The target is a YCII-related domain-containing protein.

Target sequence: MIIVTFKFKKPLEELLAKFEEHNKFLDEYFANNKFIASGPLEDKTGAIIVVMSDSLEEVKNMMKLDPFCIYDLVDLEFTLFQANKISSNLLSN

Starting minibinder: MPTLEEQEELVEEELRAIRRGKKALRKYLRSGYAKKAAAGKNPNPEAAKYVKYPGSAWVKFWREALKDAVKEEKEAKKELKKVRKKIKKAKKAA

Predicted starting complex, target first:
């Protein structure tokens, strides 16, 4: 699995201007179960996406389509990890 | 070092930027998009404790950003009053 971490590098009003388009991008990948969780960090510096993929290349290519990346509003970090346990509740609905 | 007039201009520009951001945040939070995101329910009762509805974390994020902007505006207005008082004193002394 891959964790994508967004680090905001523009004023929040620029992010807000693209926020609806960003959510439409996310909704497509939530609908096909490629994304399984996403949300803002508590310190307001960024956000995360948890991705059902073992390919950094696949996930980097997917993120090129995110409006936050298209408009250069964020820097990305990628963490690949081997999922040893996954909650059945995340997969059952 | 900035003159008193230059300090006034810097604080005025900061205040205008804060007010633009505050206006955009209010418009978003009152929008049909933000309200529609808030209308759903999380069907998993354990998750509902932390994610009440889809998008609830982002609505909280933007509400807190608005609270921060309101606080920053109050601080900038206070600073602007201080700078303007110093300018008025300097003009009287001249």
């Amino acid at each position: 699995m891959i964790i994508v971490t967004f680090k905001f590098k523009k004023p929040l009003e620029e992010l807000l201007a693209k926020f609806e388009e960003h959510n439409k991008f996310l909704d497509e990948y939530f609908a096909n179960n490629k994304f399984i969780a996403s949300g803002p960090l508590e310190d307001k510096t960024g956000a995360i996406i948890v991705v059902m993929s073992d390919s950094l290349e696949e996930v980097k290519n997917m993120m090129k389509l995110d409006p936050f990346c298209i408009y250069d509003l964020v820097d990305l970090e990628f963490t690949l990890f081997q999922a040893n346990k996954i909650s059945s509740n995340l997969l059952s609905n | 070092m900035p003159t008193l007039e230059e300090q006034e201009e810097l604080v005025e520009e900061e205040l205008r930027a804060i007010r633009r951001g505050k206006k955009a945040l209010r418009k978003y939070l009152r929008s049909g998009y933000a309200k529609k995101a808030a209308a759903g329910k999380n069907p998993n009762p354990e998750a509902a404790k932390y994610v009440k509805y889809p998008g609830s974390a982002w609505v909280k994020f933007w509400r807190e950003a608005l609270k921060d902007a309101v606080k920053e505006e109050k601080e900038a207005k206070k600073e602007l009053k201080k700078v303007r008082k110093k300018i008025k004193k300097a003009k009287k002394a001249a």

All structures and outcomes here are computed predictions, not laboratory measurements.

## Variant 1

Does binding get worse or better when the starting design takes Y28A and A57F?

Much worse, the prediction says. Binder Tyr28, in helix 1, lies against target Leu16 and Phe19, while binder Ala57, in helix 4, meets target Pro40. Alanine may leave a gap and phenylalanine may crowd the proline, but the variant cannot be placed reliably enough to tell.

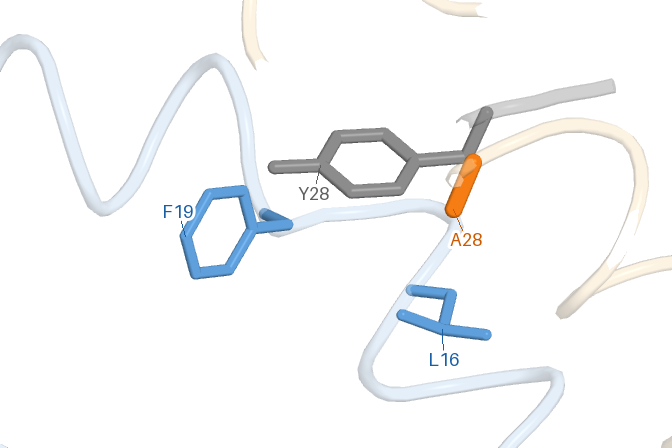
Y28A beside target Leu16 and Phe19, with the old side chain gray, the new one orange and target residues blue. These views use one predicted model apiece and draw its polar contacts as dashes; the text follows the consensus of the predictions, so the two can differ.

## Variant 2

True or false: with A24I and W58I, the design binds less tightly than the start.

True; predicted binding is far weaker, with no dependable docking. Binder Ala24 only grazes target Leu16, but binder Trp58 spreads from helix 4 across target Phe8, Phe19, Gly39, Pro40 and Ala47. Isoleucine probably cannot cover that broad surface, though A24I may also contribute.

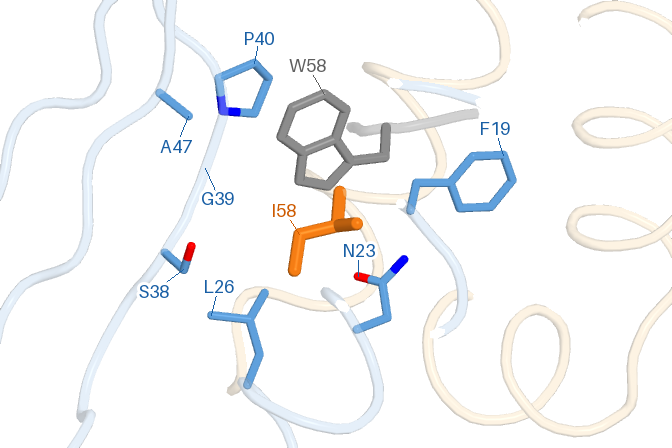
W58I among target residues including Phe19, Gly39, Pro40 and Ala47.

## Variant 3

Do L25F and F61D bring stronger binding than the start?

No, modelled binding weakens sharply, and the binder's position becomes uncertain. Binder Leu25 originally touches target Leu16, and binder Phe61 nestles among target Phe8, Leu12, Pro40 and Lys44. Burying a charged aspartate in this mostly nonpolar site is probably costly; the effect of L25F cannot be separated.

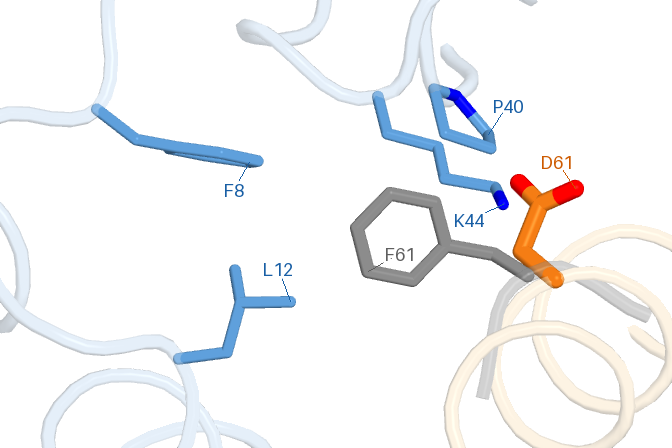
F61D, overlaid on the earlier pose, with target Phe8, Leu12, Pro40 and Lys44.

## Variant 4

Is binding worse or better than the start with F61E and D68E?

Far worse, by prediction, and no convincing complex forms. Binder Asp68 has no lasting target contact to lose. Glutamate at binder position 61 again replaces a ring with a charge, and nearby target Lys44 apparently cannot compensate.

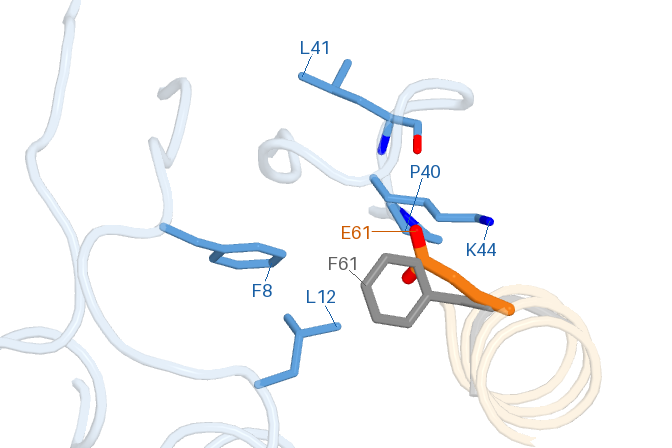
F61E, overlaid on the earlier pose, near target Phe8, Leu12, Pro40 and Lys44.

## Variant 5

True or false: W58A with F61I binds less tightly than the start.

True; computed binding falls steeply, leaving the docking unresolved. Both binder rings that flank target Phe8 and Pro40 are gone. Their replacements are nonpolar, which suggests this surface needs size and shape as well as hydrophobicity.

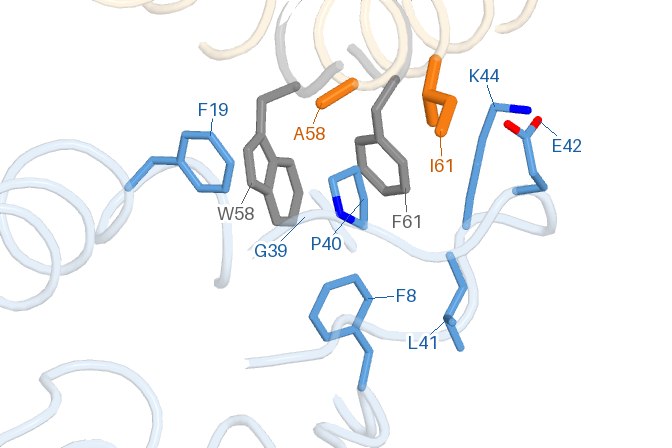
W58A and F61I with target residues including Phe8, Phe19 and Pro40.

## Variant 6

Do L25Y and N44H strengthen binding over the start?

Yes, much stronger binding is predicted, and both changes carry forward. Where binder Leu25 meets only target Leu16, tyrosine also reaches target Leu12 and Glu13 and hydrogen-bonds to the Glu13 backbone. In a binder loop, Asn44 just brushes target Asn89, whereas histidine rests on target Leu90 and hydrogen-bonds to its backbone. Both rings combine packing with a polar bond, so either could supply the gain.

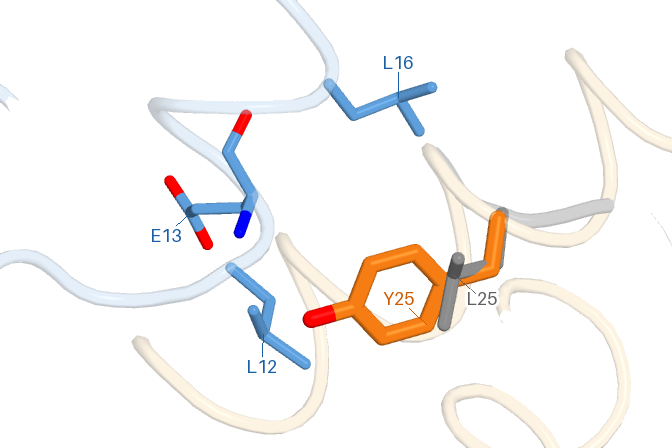
L25Y beside target Leu12, Glu13 and Leu16.

## Variant 7

Do Y25H and A65G make the best design so far worse or better?

Much worse, in the model. Binder His25 keeps target Leu12 and Leu16 but loses the packing and hydrogen bond to Glu13, perhaps because it is shorter than tyrosine. Binder Gly65 gives up a faint touch on target Leu12 and may loosen helix 4, where Phe61 and Trp62 also lose some packing.

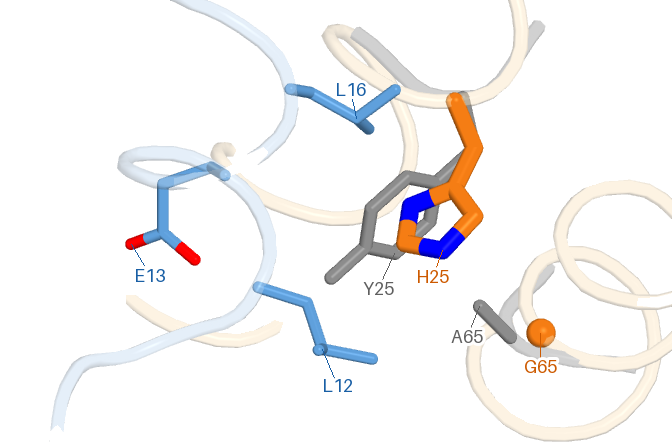
Y25H and A65G with target Leu12, Glu13 and Leu16.

## Variant 8

True or false: Y33N with W62L binds less tightly than the best design so far.

True, by a wide predicted margin. In binder helix 2, Asn33 loses tyrosine's hydrogen bond to target Asn23. Binder Trp62 spans the target's helical Leu12, Leu15, Leu16 and Phe19, while leucine reaches only Leu12 and Leu16. Both replacements seem too short, and binder Tyr25 also lets go of target Glu13.

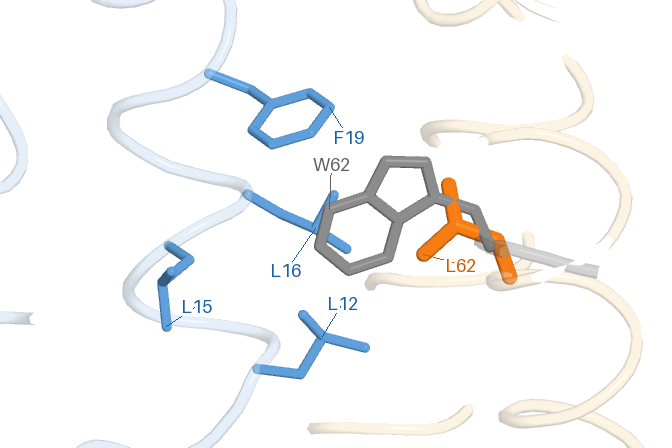
W62L against target Leu12, Leu15, Leu16 and Phe19.

## Variant 9

Do Y25I and A57G improve on the best design so far?

No, expected binding drops greatly. Binder Ile25 retains only target Leu16 and has no hydroxyl to offer the Glu13 backbone. Binder Gly57, lacking alanine's methyl group, scarcely reaches target Pro40. Lost packing and a more flexible helix could both matter.

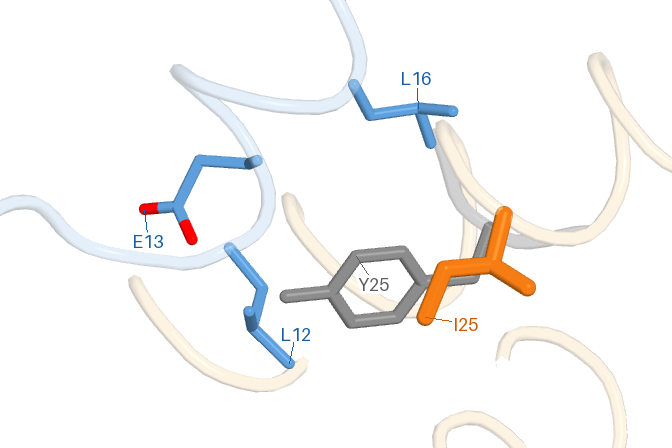
Y25I beside target Leu12, Glu13 and Leu16.

## Variant 10

Does the best design so far fare worse or better with Y28M and W62L?

Far worse, as computed, with no trustworthy bound arrangement. Binder Tyr28 and Trp62 both press on target Leu16 and Phe19. Methionine and leucine probably cover this shared patch less well than broad, rigid rings.

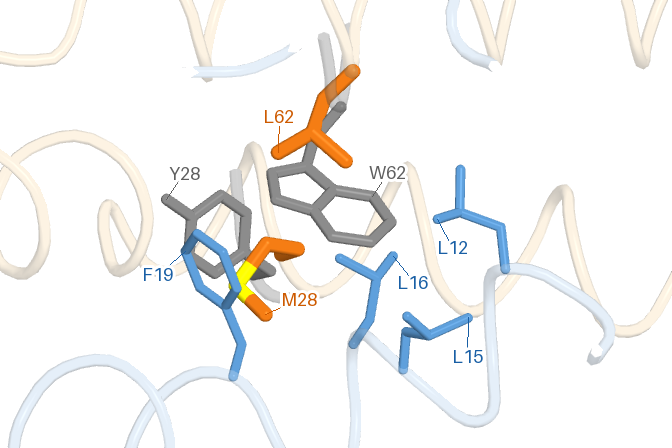
Y28M and W62L with target Leu12, Leu15, Leu16 and Phe19.

## Variant 11

True or false: R20Y with A57Q binds less tightly than the best design so far.

True; the predicted loss is large. Binder Tyr20 gains packing on target Glu13, where arginine has no stable contact, and binder Gln57 still meets target Pro40. The contacts do not explain the result, though polar glutamine may fit poorly in alanine's place.

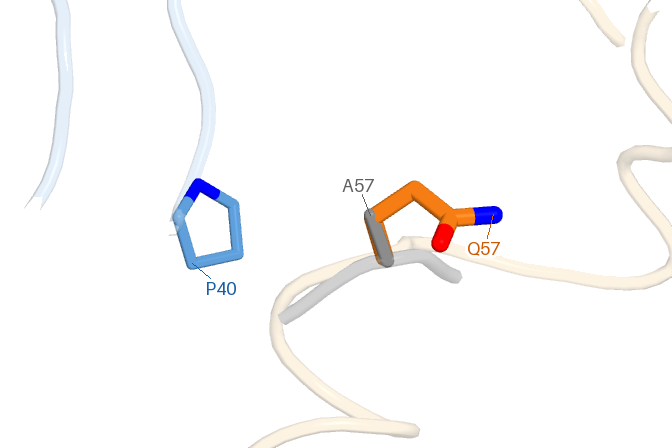
A57Q next to target Pro40.

## Variant 12

Do Y28F and F61L give stronger binding than the best design so far?

No, modelled binding weakens. Binder Phe28 preserves the contacts with target Leu16 and Phe19. Binder Leu61 holds target Leu12, Pro40 and Lys44 but misses Phe8, so a lost contact between aromatic rings is a plausible cause.

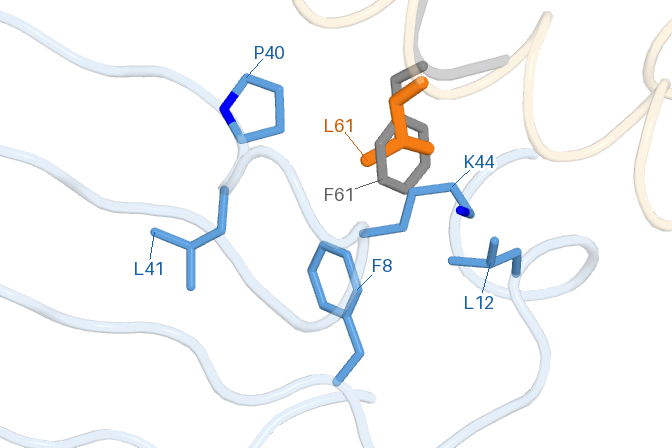
F61L near target Phe8, Leu12, Pro40 and Lys44.

## Variant 13

Is W58Y with K60V worse or better than the best design so far?

Worse, according to the prediction. Binder Tyr58 still covers target Phe19, Gly39 and Pro40, but the smaller ring loses Phe8 and Ala47. Uncharged Val60 on the binder forfeits lysine's salt bridge to target Glu42. Either loss could account for the decline.

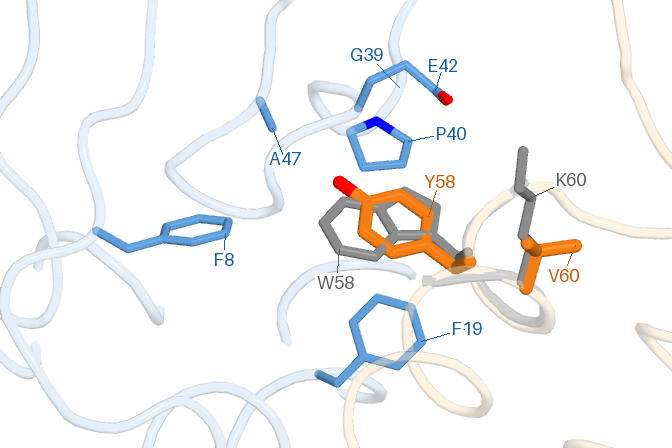
W58Y and K60V with target Phe8, Phe19, Gly39, Pro40, Glu42 and Ala47.

## Variant 14

True or false: A24K with H44S binds less tightly than the best design so far.

True; computed binding is much weaker. Binder Lys24 trades alanine's light touch on target Leu16 for a salt bridge to Glu13. Binder Ser44 loses histidine's packing and hydrogen bond with target Leu90 and only skims Asn89. The new bridge may be too little compensation, or lysine may bring its own cost.

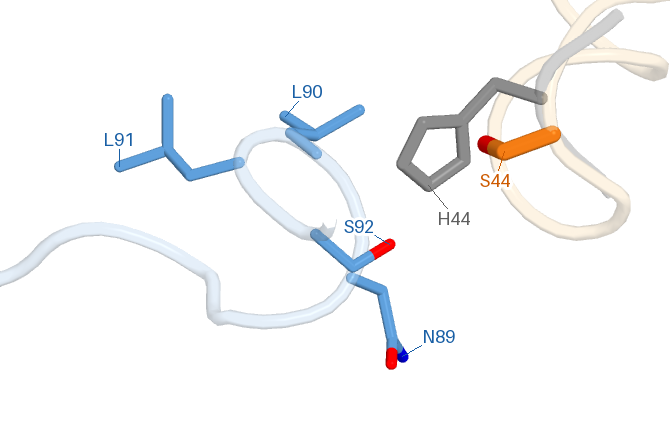
H44S beside target Asn89, Leu90, Leu91 and Ser92.

## Variant 15

Do Y28F and A37L bring stronger binding than the best design so far?

Yes, stronger binding is predicted, and both changes are kept. Binder Phe28 holds target Leu16 and Phe19 without tyrosine's hydroxyl. In binder helix 2, Leu37 reaches target Phe19, whereas alanine makes no consistent contact. Elsewhere, binder Tyr33, His44 and Tyr50 gain packing on target Phe19, Lys24 and Ala31, respectively. Fuller burial of target Phe19 plausibly helps, although A37L is not tested alone.

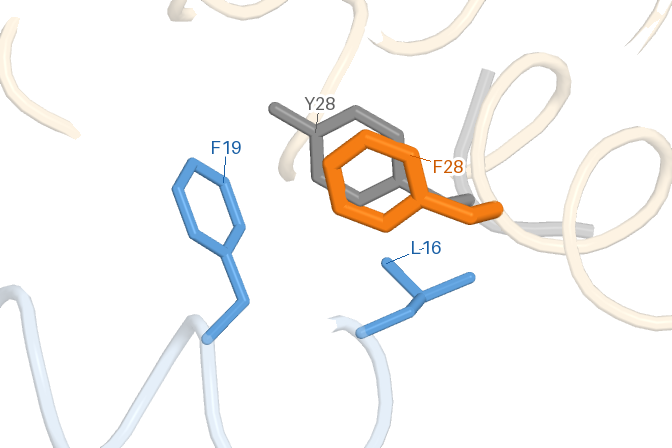
Y28F beside target Leu16 and Phe19.

## Variant 16

Do R20K and F28M make the best design so far worse or better?

Much worse, the model indicates. Binder Arg20 now forms a salt bridge with target Glu13, which lysine hardly reaches. Binder Met28 keeps target Leu16 but loses Phe19, again suggesting a preference for a ring. Packing on target Lys24, Phe30 and Ala31 also disappears, and neither change can be blamed alone.

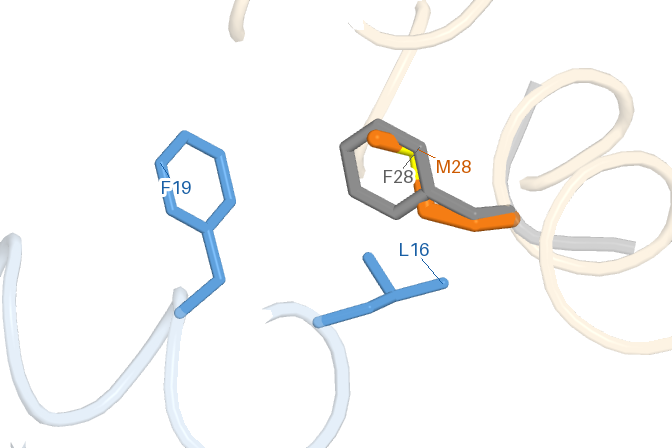
F28M beside target Leu16 and Phe19.

## What the target wants

The best design overall is variant 15, which carries L25Y, Y28F, A37L and N44H and is predicted to bind far better than the start.

Final sequence: MPTLEEQEELVEEELRAIRRGKKAYRKFLRSGYAKKLAAGKNPHPEAAKYVKYPGSAWVKFWREALKDAVKEEKEAKKELKKVRKKIKKAKKAA

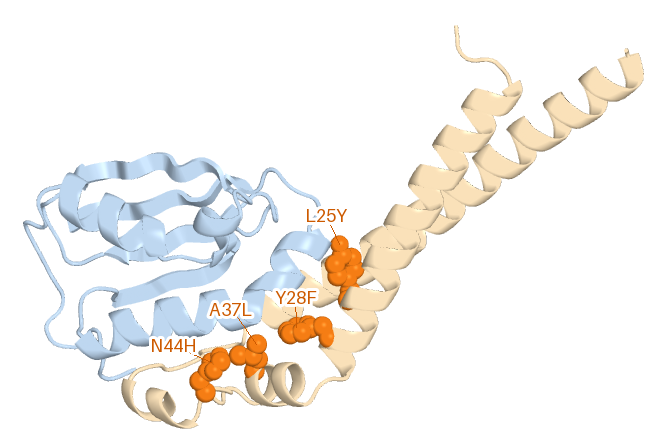
The final complex, with the target pale blue, the binder pale orange and side chains changed from the start as orange spheres.

The predictions favor large aromatic side chains over the target's nonpolar surface. Binder Tyr25, Phe28 and Trp62 cover the target's helical stretch from Leu12 to Phe19, while binder Trp58 and Phe61 flank target Pro40 alongside the binder's small Ala57. Position 25 appears to need tyrosine's reach and hydrogen bond, whereas position 28 accepts tyrosine or phenylalanine.

Around this core, the favored binder has Leu37 against target Phe19, Tyr33 hydrogen-bonded to target Asn23, histidine at position 44, and Arg20 and Lys60 paired with target Glu13 and Glu42. Because the changes come in pairs, these individual roles remain inferences. The predictions argue against shrinking the core rings, placing an acid at position 61, enlarging Ala57 or putting glycine at positions 57 and 65 of helix 4.